# Minibinder edits against an SRSF6-like protein

The target is serine/arginine-rich splicing factor 6-like isoform X1 from Branchiostoma floridae.

Target sequence: MCGILLFLRKRYGPPARTNYRLIVEKLSSRCSWQDLKDYVRQAGEVTFADVHKQNRNEGIVDFATYRDMENARRKLDGTEIYGRKIKLVKS

Starting binder: QPPYYYPYKDNESFYRSIFRDAVRYLRKLQPNVSAKSIISVFDEVAKYYQFDNPKLVEKIKQEYLQ

In silico complex, binder last:
């Protein structure tokens, strides 16, 4: 973590992370973290999203609550982003 | 688990506070830091804090380019 992010983390705290997490598989390479966060927020409050870190076609989403996570898994699993069906797996 | 401070989504004053402090930090380390370098740091900070209002981020960037 670079010096500026360490400084800001000390002053403002880290970004919100939770244990209510889904792994997004089969994610289109065209999908940015902002796209994923925007798409998934239809099902619940998203606190964190990132994409293409460890694996190019995977993403991760943290939700504010368990209910939000389960609603997202129930409603969005198998739906499409950029024409490609995603798979939502509990972490 | 202790509550962490959550940034307000679409809260312009919060975006501006974080970016302002980032710029102050950069200029303390390198007084001659270019606007281009400042702009690139804004993208890193926005991703780290999950700032998902790109229109607002771009608006703030343009203010630093002037």

All structures and effects on binding here are computed, not measured.

## S17->R + Y25->E

In the binder's first helix, S17 makes a backbone hydrogen bond with target Y12, and Y25 rests against target G3, I4 and F7. After S17->R + Y25->E, the binder is predicted to hold the target more tightly than the starting design does. R17 lies against Y12, while E25 keeps I4 and F7. Added contacts elsewhere, with target M1 and I4, may help, but neither edit can be credited alone. Both carry forward.

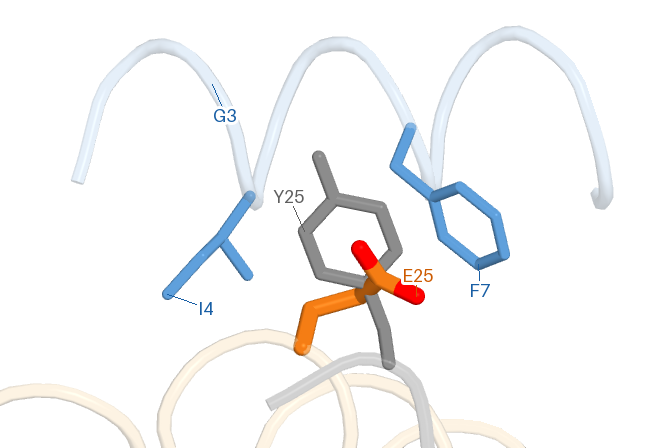
Y25->E beside target G3, I4 and F7, with the old side chain gray, the new one orange and target residues blue. These views use one predicted model apiece and draw its polar contacts as dashes; the discussion ignores those that don't recur across predictions.

## F51->W

Binder loop residue F51 only grazes target W33. The predicted outcome of F51->W is a loss of binding. W51 finds no lasting partner, the binder shifts, and its L29 leaves target I4. The larger ring may fit this loop poorly, and F51 stays.

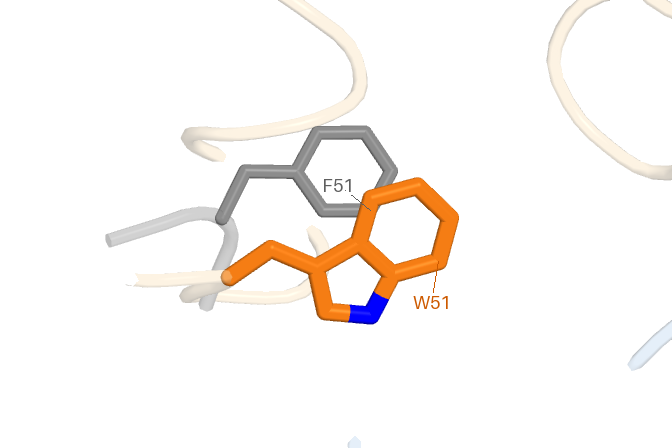
F51->W, with no target residue near enough to draw.

## R17->K + A22->R

In the first helix, R17 touches target Y12, and A22 brushes target I4 and L8. In this binder, R17->K + A22->R sharply reduces predicted binding. The mutant cannot be placed reliably on the target. A long, charged arginine may crowd the nonpolar patch facing position 22, though that edit is not isolated. Both are dropped.

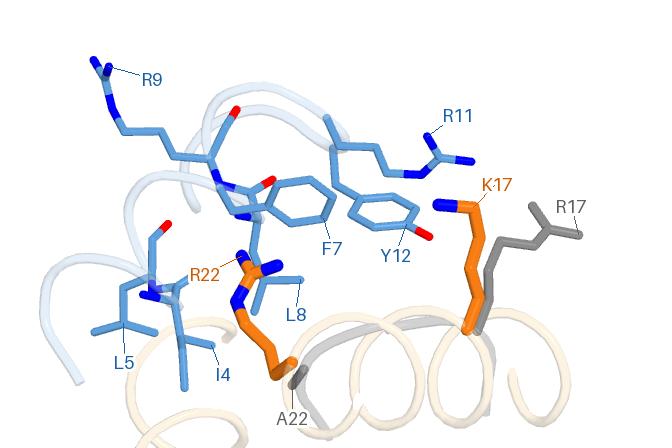
R17->K + A22->R overlaid on the earlier pose, near target I4, L8 and Y12.

## P54->K

P54, in the binder's third helix, has no stable target contact. After P54->K, the modelled binder holds on more tightly than the running best does. K54 only just reaches target Q34, which explains little; a positive charge near target D38 may contribute. The edit is kept.

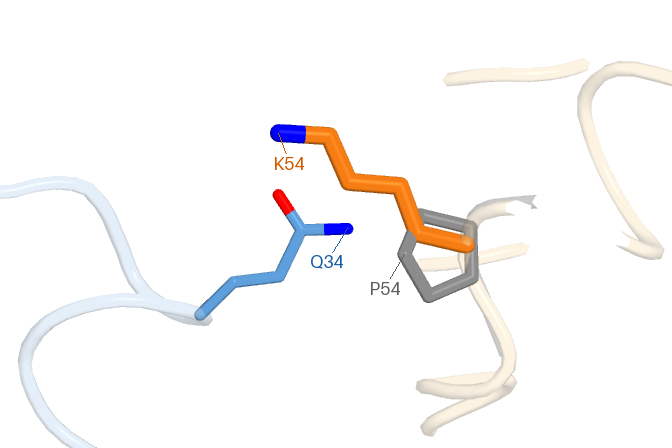
P54->K beside target Q34.

## I18->M + Q50->R

First-helix I18 sits against target L8 and Y12. Binder loop residue Q50 touches target W33 and F48 and hydrogen-bonds to K37 and the A49 backbone. The computed outcome of I18->M + Q50->R is a large loss of binding. M18 keeps the same partners, but R50 meets target R17 and N19 in a shifted pose, and binder K47 loses target W33 and D50. Losing glutamine's hydrogen bonds is a plausible cause, though M18 may contribute. Neither edit is kept.

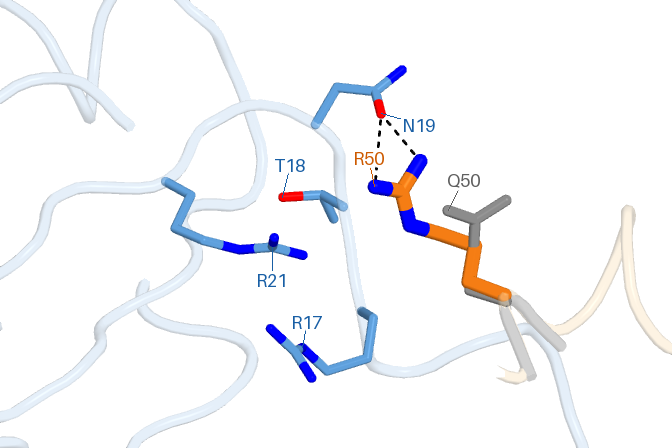
Q50->R near target R17 and N19, with the old binder overlaid on the new pose.

## R20->E + D21->E

First-helix R20 lies near the like-charged target R11, while binder D21 forms a salt bridge with R11 and a hydrogen bond with target Y12. Here, R20->E + D21->E greatly reduces predicted binding. No dependable bound arrangement emerges, so contacts cannot explain why a seemingly better charge match fares badly. The running best stands.

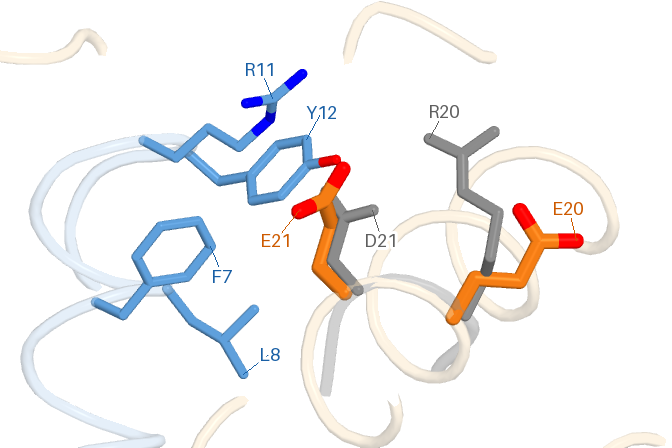
R20->E + D21->E overlaid on the earlier pose, near target R11 and Y12.

## Y49->E

Y49, in the binder's second helix, nestles against target L8 and P15 and hydrogen-bonds to the backbone of L8 and G13. After Y49->E, the binder is predicted to hold on far more loosely than the running best, and its placement is uncertain. Glutamate probably cannot replace a ring that covers nonpolar surface while presenting a hydroxyl to the backbone. Y49 stays.

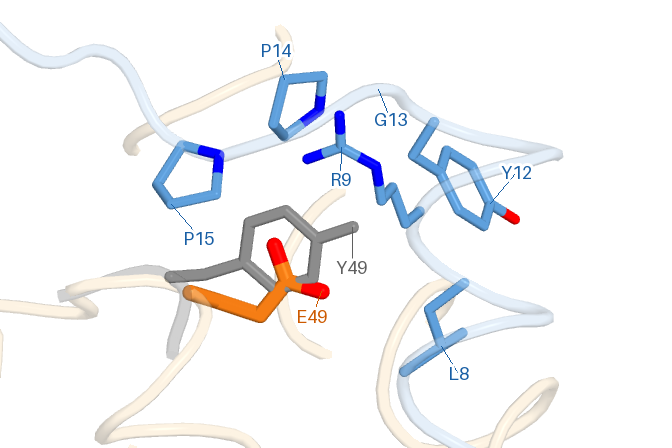
Y49->E overlaid on the earlier pose, near target L8, G13 and P15.

## K9->R + K47->H

Binder loop residue K9 has no regular target partner; second-helix K47 leans on target W33 and forms a salt bridge with target D50. The predicted outcome of K9->R + K47->H is a gain in binding. H47 keeps W33 and hydrogen-bonds to D50, and binder Q50 adds a backbone hydrogen bond with target K37. Binder R9 makes no lasting contact, so histidine is the likelier contributor, perhaps because its polar ring suits both neighbours. Both edits carry forward.

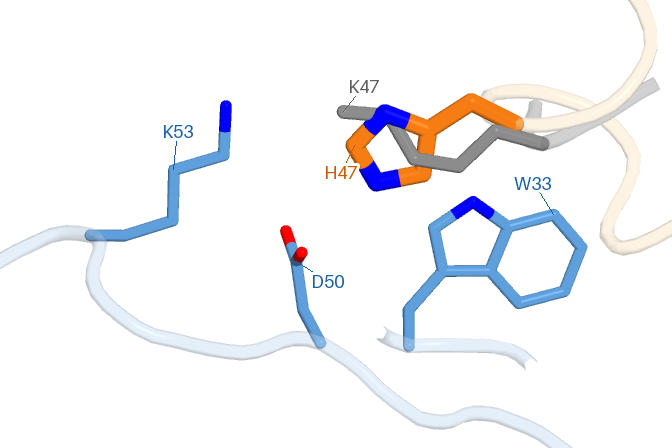
K47->H beside target W33, D50 and K53.

## Y6->P + H47->K

Binder loop residue Y6 has no persistent contact in the running best, while H47 engages target W33 and D50. In this binder, Y6->P + H47->K strongly reduces computed binding. K47 keeps W33 but makes no bond to D50 and sits near target K53, and binder Q50 loses a hydrogen bond to target K37. Repulsion between the lysines at binder 47 and target 53 may be partly responsible. The mutant is set aside.

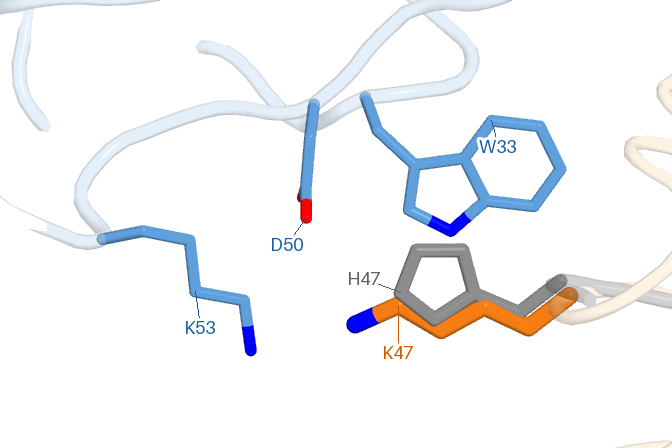
H47->K beside target W33, D50 and K53.

## E25->L

First-helix E25 lies against target I4 and F7. After E25->L, the binder is expected to hold on about as tightly as the running best. Leucine touches the same pair, suggesting that side-chain carbons matter more here than charge. E25 stays.

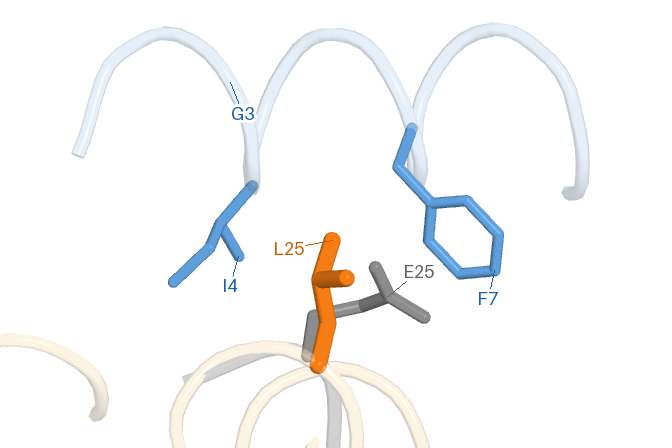
E25->L beside target G3, I4 and F7.

## D21->Y + A22->Y

Binder D21 bonds to target R11 and Y12, and its neighbour A22 lightly touches target I4 and L8. The modelled outcome of D21->Y + A22->Y is a loss of binding. The tyrosines hydrogen-bond to the target backbone at R9 and R11, but the salt bridge is gone and the binder moves, taking I18 off target L8 and E25 off target I4 and F7. The rings probably displace the first helix. Neither is kept.

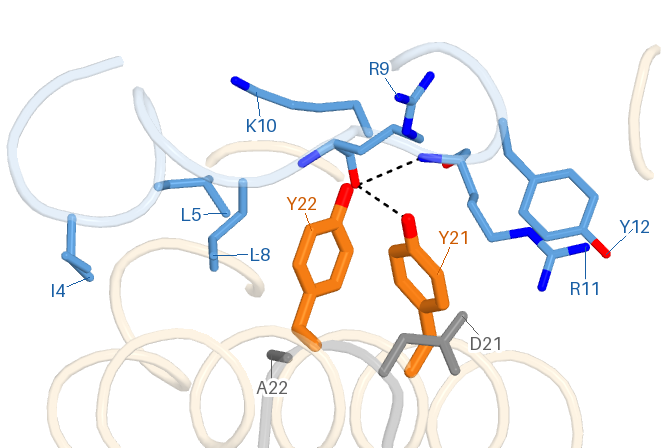
D21->Y + A22->Y near target L8, R9 and R11.

## Y6->P + S13->K + V57->I

Binder Y6 in a loop, S13 in the first helix and V57 in the third all lack lasting target contacts. Together, Y6->P + S13->K + V57->I boosts predicted binding. The new residues also lack such contacts, leaving the gain unexplained, though P6 is evidently tolerated in this combination. All three join the running best.

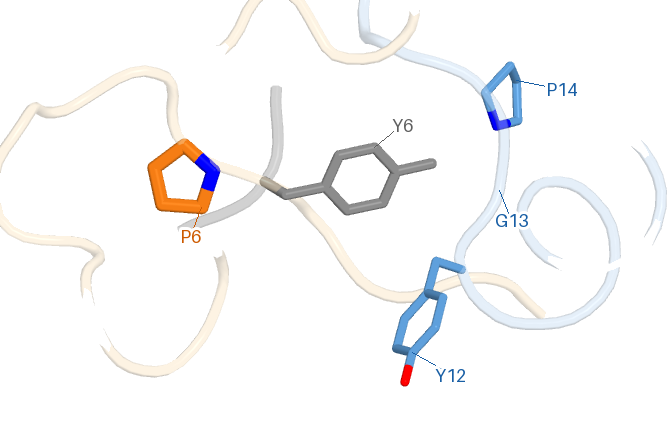
Y6->P with target Y12, G13 and P14.

## D21->F + E25->W

Binder D21 pairs with target R11 and Y12, and E25, a helical turn away, meets target I4 and F7. After D21->F + E25->W, the predicted hold is far looser than that of the running best. F21 settles against target F7 and L8, and W25 against G3 and I4. The aspartate's bonds disappear, as does binder Y49's bond to target G13. Extra nonpolar bulk seems a poor trade for these, and both edits are dropped.

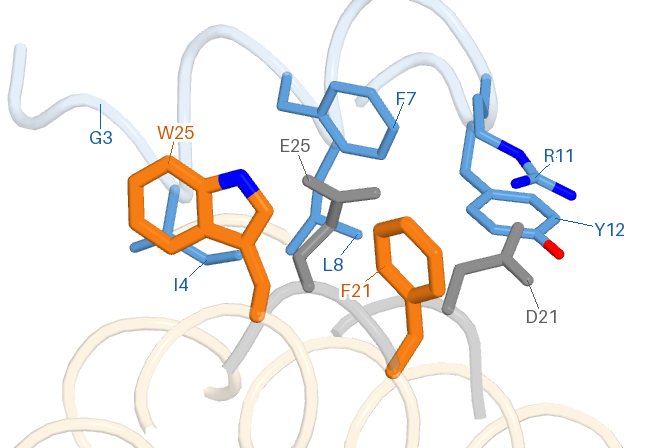
D21->F + E25->W near target I4, F7, L8 and R11.

## Y48->E + Y49->I

Second-helix Y48 covers target L5 and P15, while Y49 engages target L8, G13 and P15. The predicted outcome of Y48->E + Y49->I is a large loss of binding. E48 keeps L5 and gains a salt bridge with target R9, but I49 has no stable partner, and the first helix loses contacts with target L8 and Y12. The new charge pair apparently cannot make up for the tyrosines, which both stay.

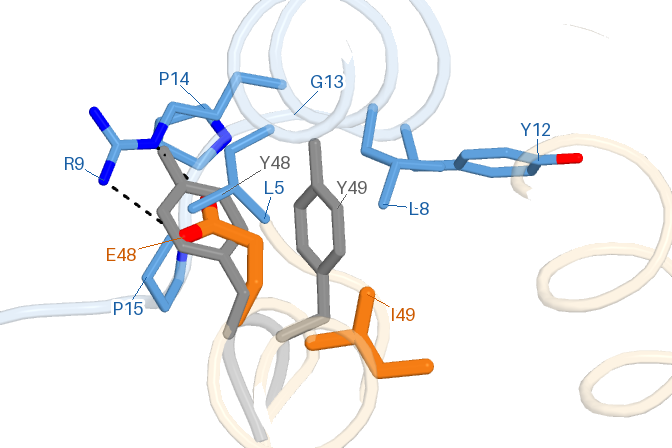
Y48->E + Y49->I near target L5, L8, R9 and P15.

## L26->F + A46->G + Y49->K

First-helix L26 touches target I4; in the second helix, A46 skims target W33 and Y49 bonds to the target backbone. In this binder, L26->F + A46->G + Y49->K severely reduces computed binding. The mutant has no reliable placement. Losing Y49 may be enough, though glycine could also loosen the helix and phenylalanine could crowd I4. None is kept.

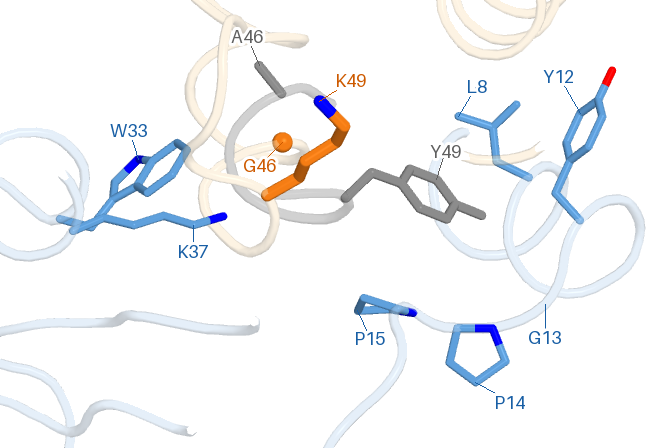
A46->G + Y49->K overlaid on the earlier pose, near target L8, P15 and W33.

## E25->Y + H47->K

Binder E25 contacts target I4 and F7, and H47 contacts target W33 and D50. After E25->Y + H47->K, both starting residues, the binder is predicted to hold on much more loosely than the running best. Y25 adds target G3. K47 forms a salt bridge with D50 but again approaches target K53, and binder Q50 again loses a hydrogen bond to target K37. The repetition implicates lysine without isolating it. The running best stands.

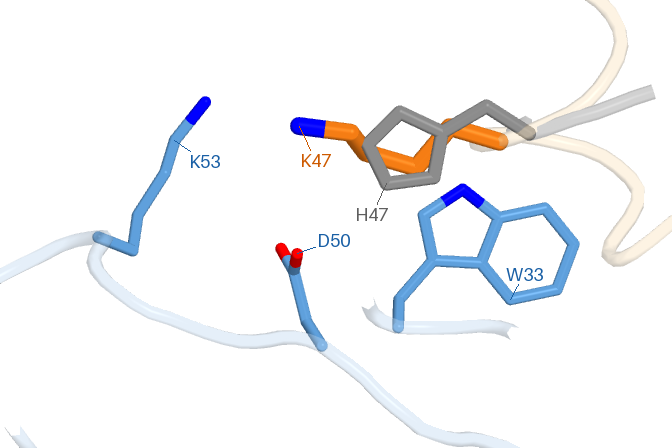
H47->K with target W33, D50 and K53.

## R17->D + D21->E + E25->Y

Along the binder's first helix, R17 touches target Y12, D21 bonds to target R11 and Y12, and E25 meets target I4 and F7. The computed outcome of R17->D + D21->E + E25->Y is no real change in binding. D17 scarcely reaches Y12, E21 keeps the salt bridge without the hydrogen bond, and Y25 adds target G3. Unless effects cancel, this suggests that E21 and Y25 did not by themselves cause the earlier losses. The edits are not kept.

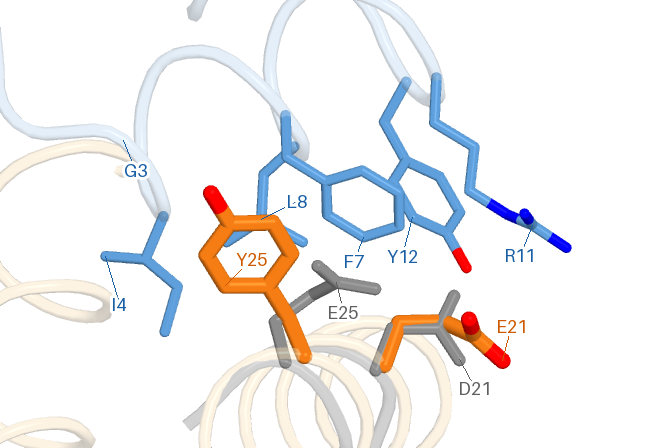
D21->E + E25->Y near target I4, F7, R11 and Y12.

## What the predictions favor

The overall best design carries Y6->P + K9->R + S13->K + S17->R + Y25->E + K47->H + P54->K + V57->I. It is predicted to bind far better than the start, with a confidently modelled interface.

Final binder: QPPYYPPYRDNEKFYRRIFRDAVRELRKLQPNVSAKSIISVFDEVAHYYQFDNKKLIEKIKQEYLQ

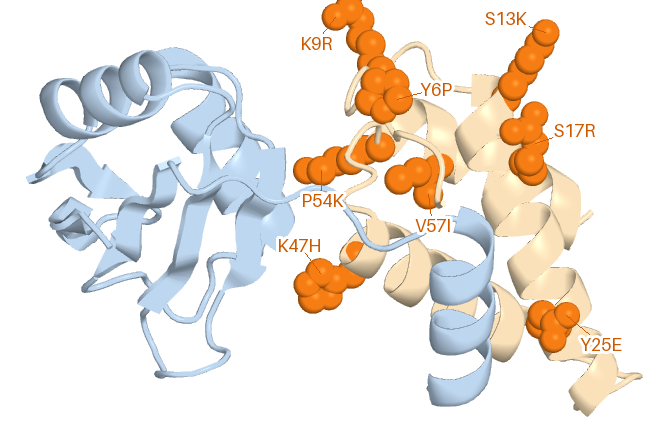
The final complex, with the target pale blue, the binder pale orange and changed side chains as orange spheres.

Against the target's I4-to-Y12 helix, the predictions favor nonpolar packing from binder I18, L26 and V45, an acidic residue at 21 for target R11, and probably a small one at 22. Position 25 accepts glutamate or leucine. Tyrosine at 49 has the clearest support, combining packing with backbone hydrogen bonds, while binder Y48 covers target L5 and P15.

Around target W33, they favor histidine at binder 47 and glutamine at 50. In the final model, binder D52 forms salt bridges with target K37 and R41, and binder K54 forms one with target D38.

The predictions argue against replacing binder Y49 or putting tryptophan at 51. On the weaker evidence of combined edits, they also disfavor aromatics at 21, bulk at 22, lysine at 47 and arginine at 50.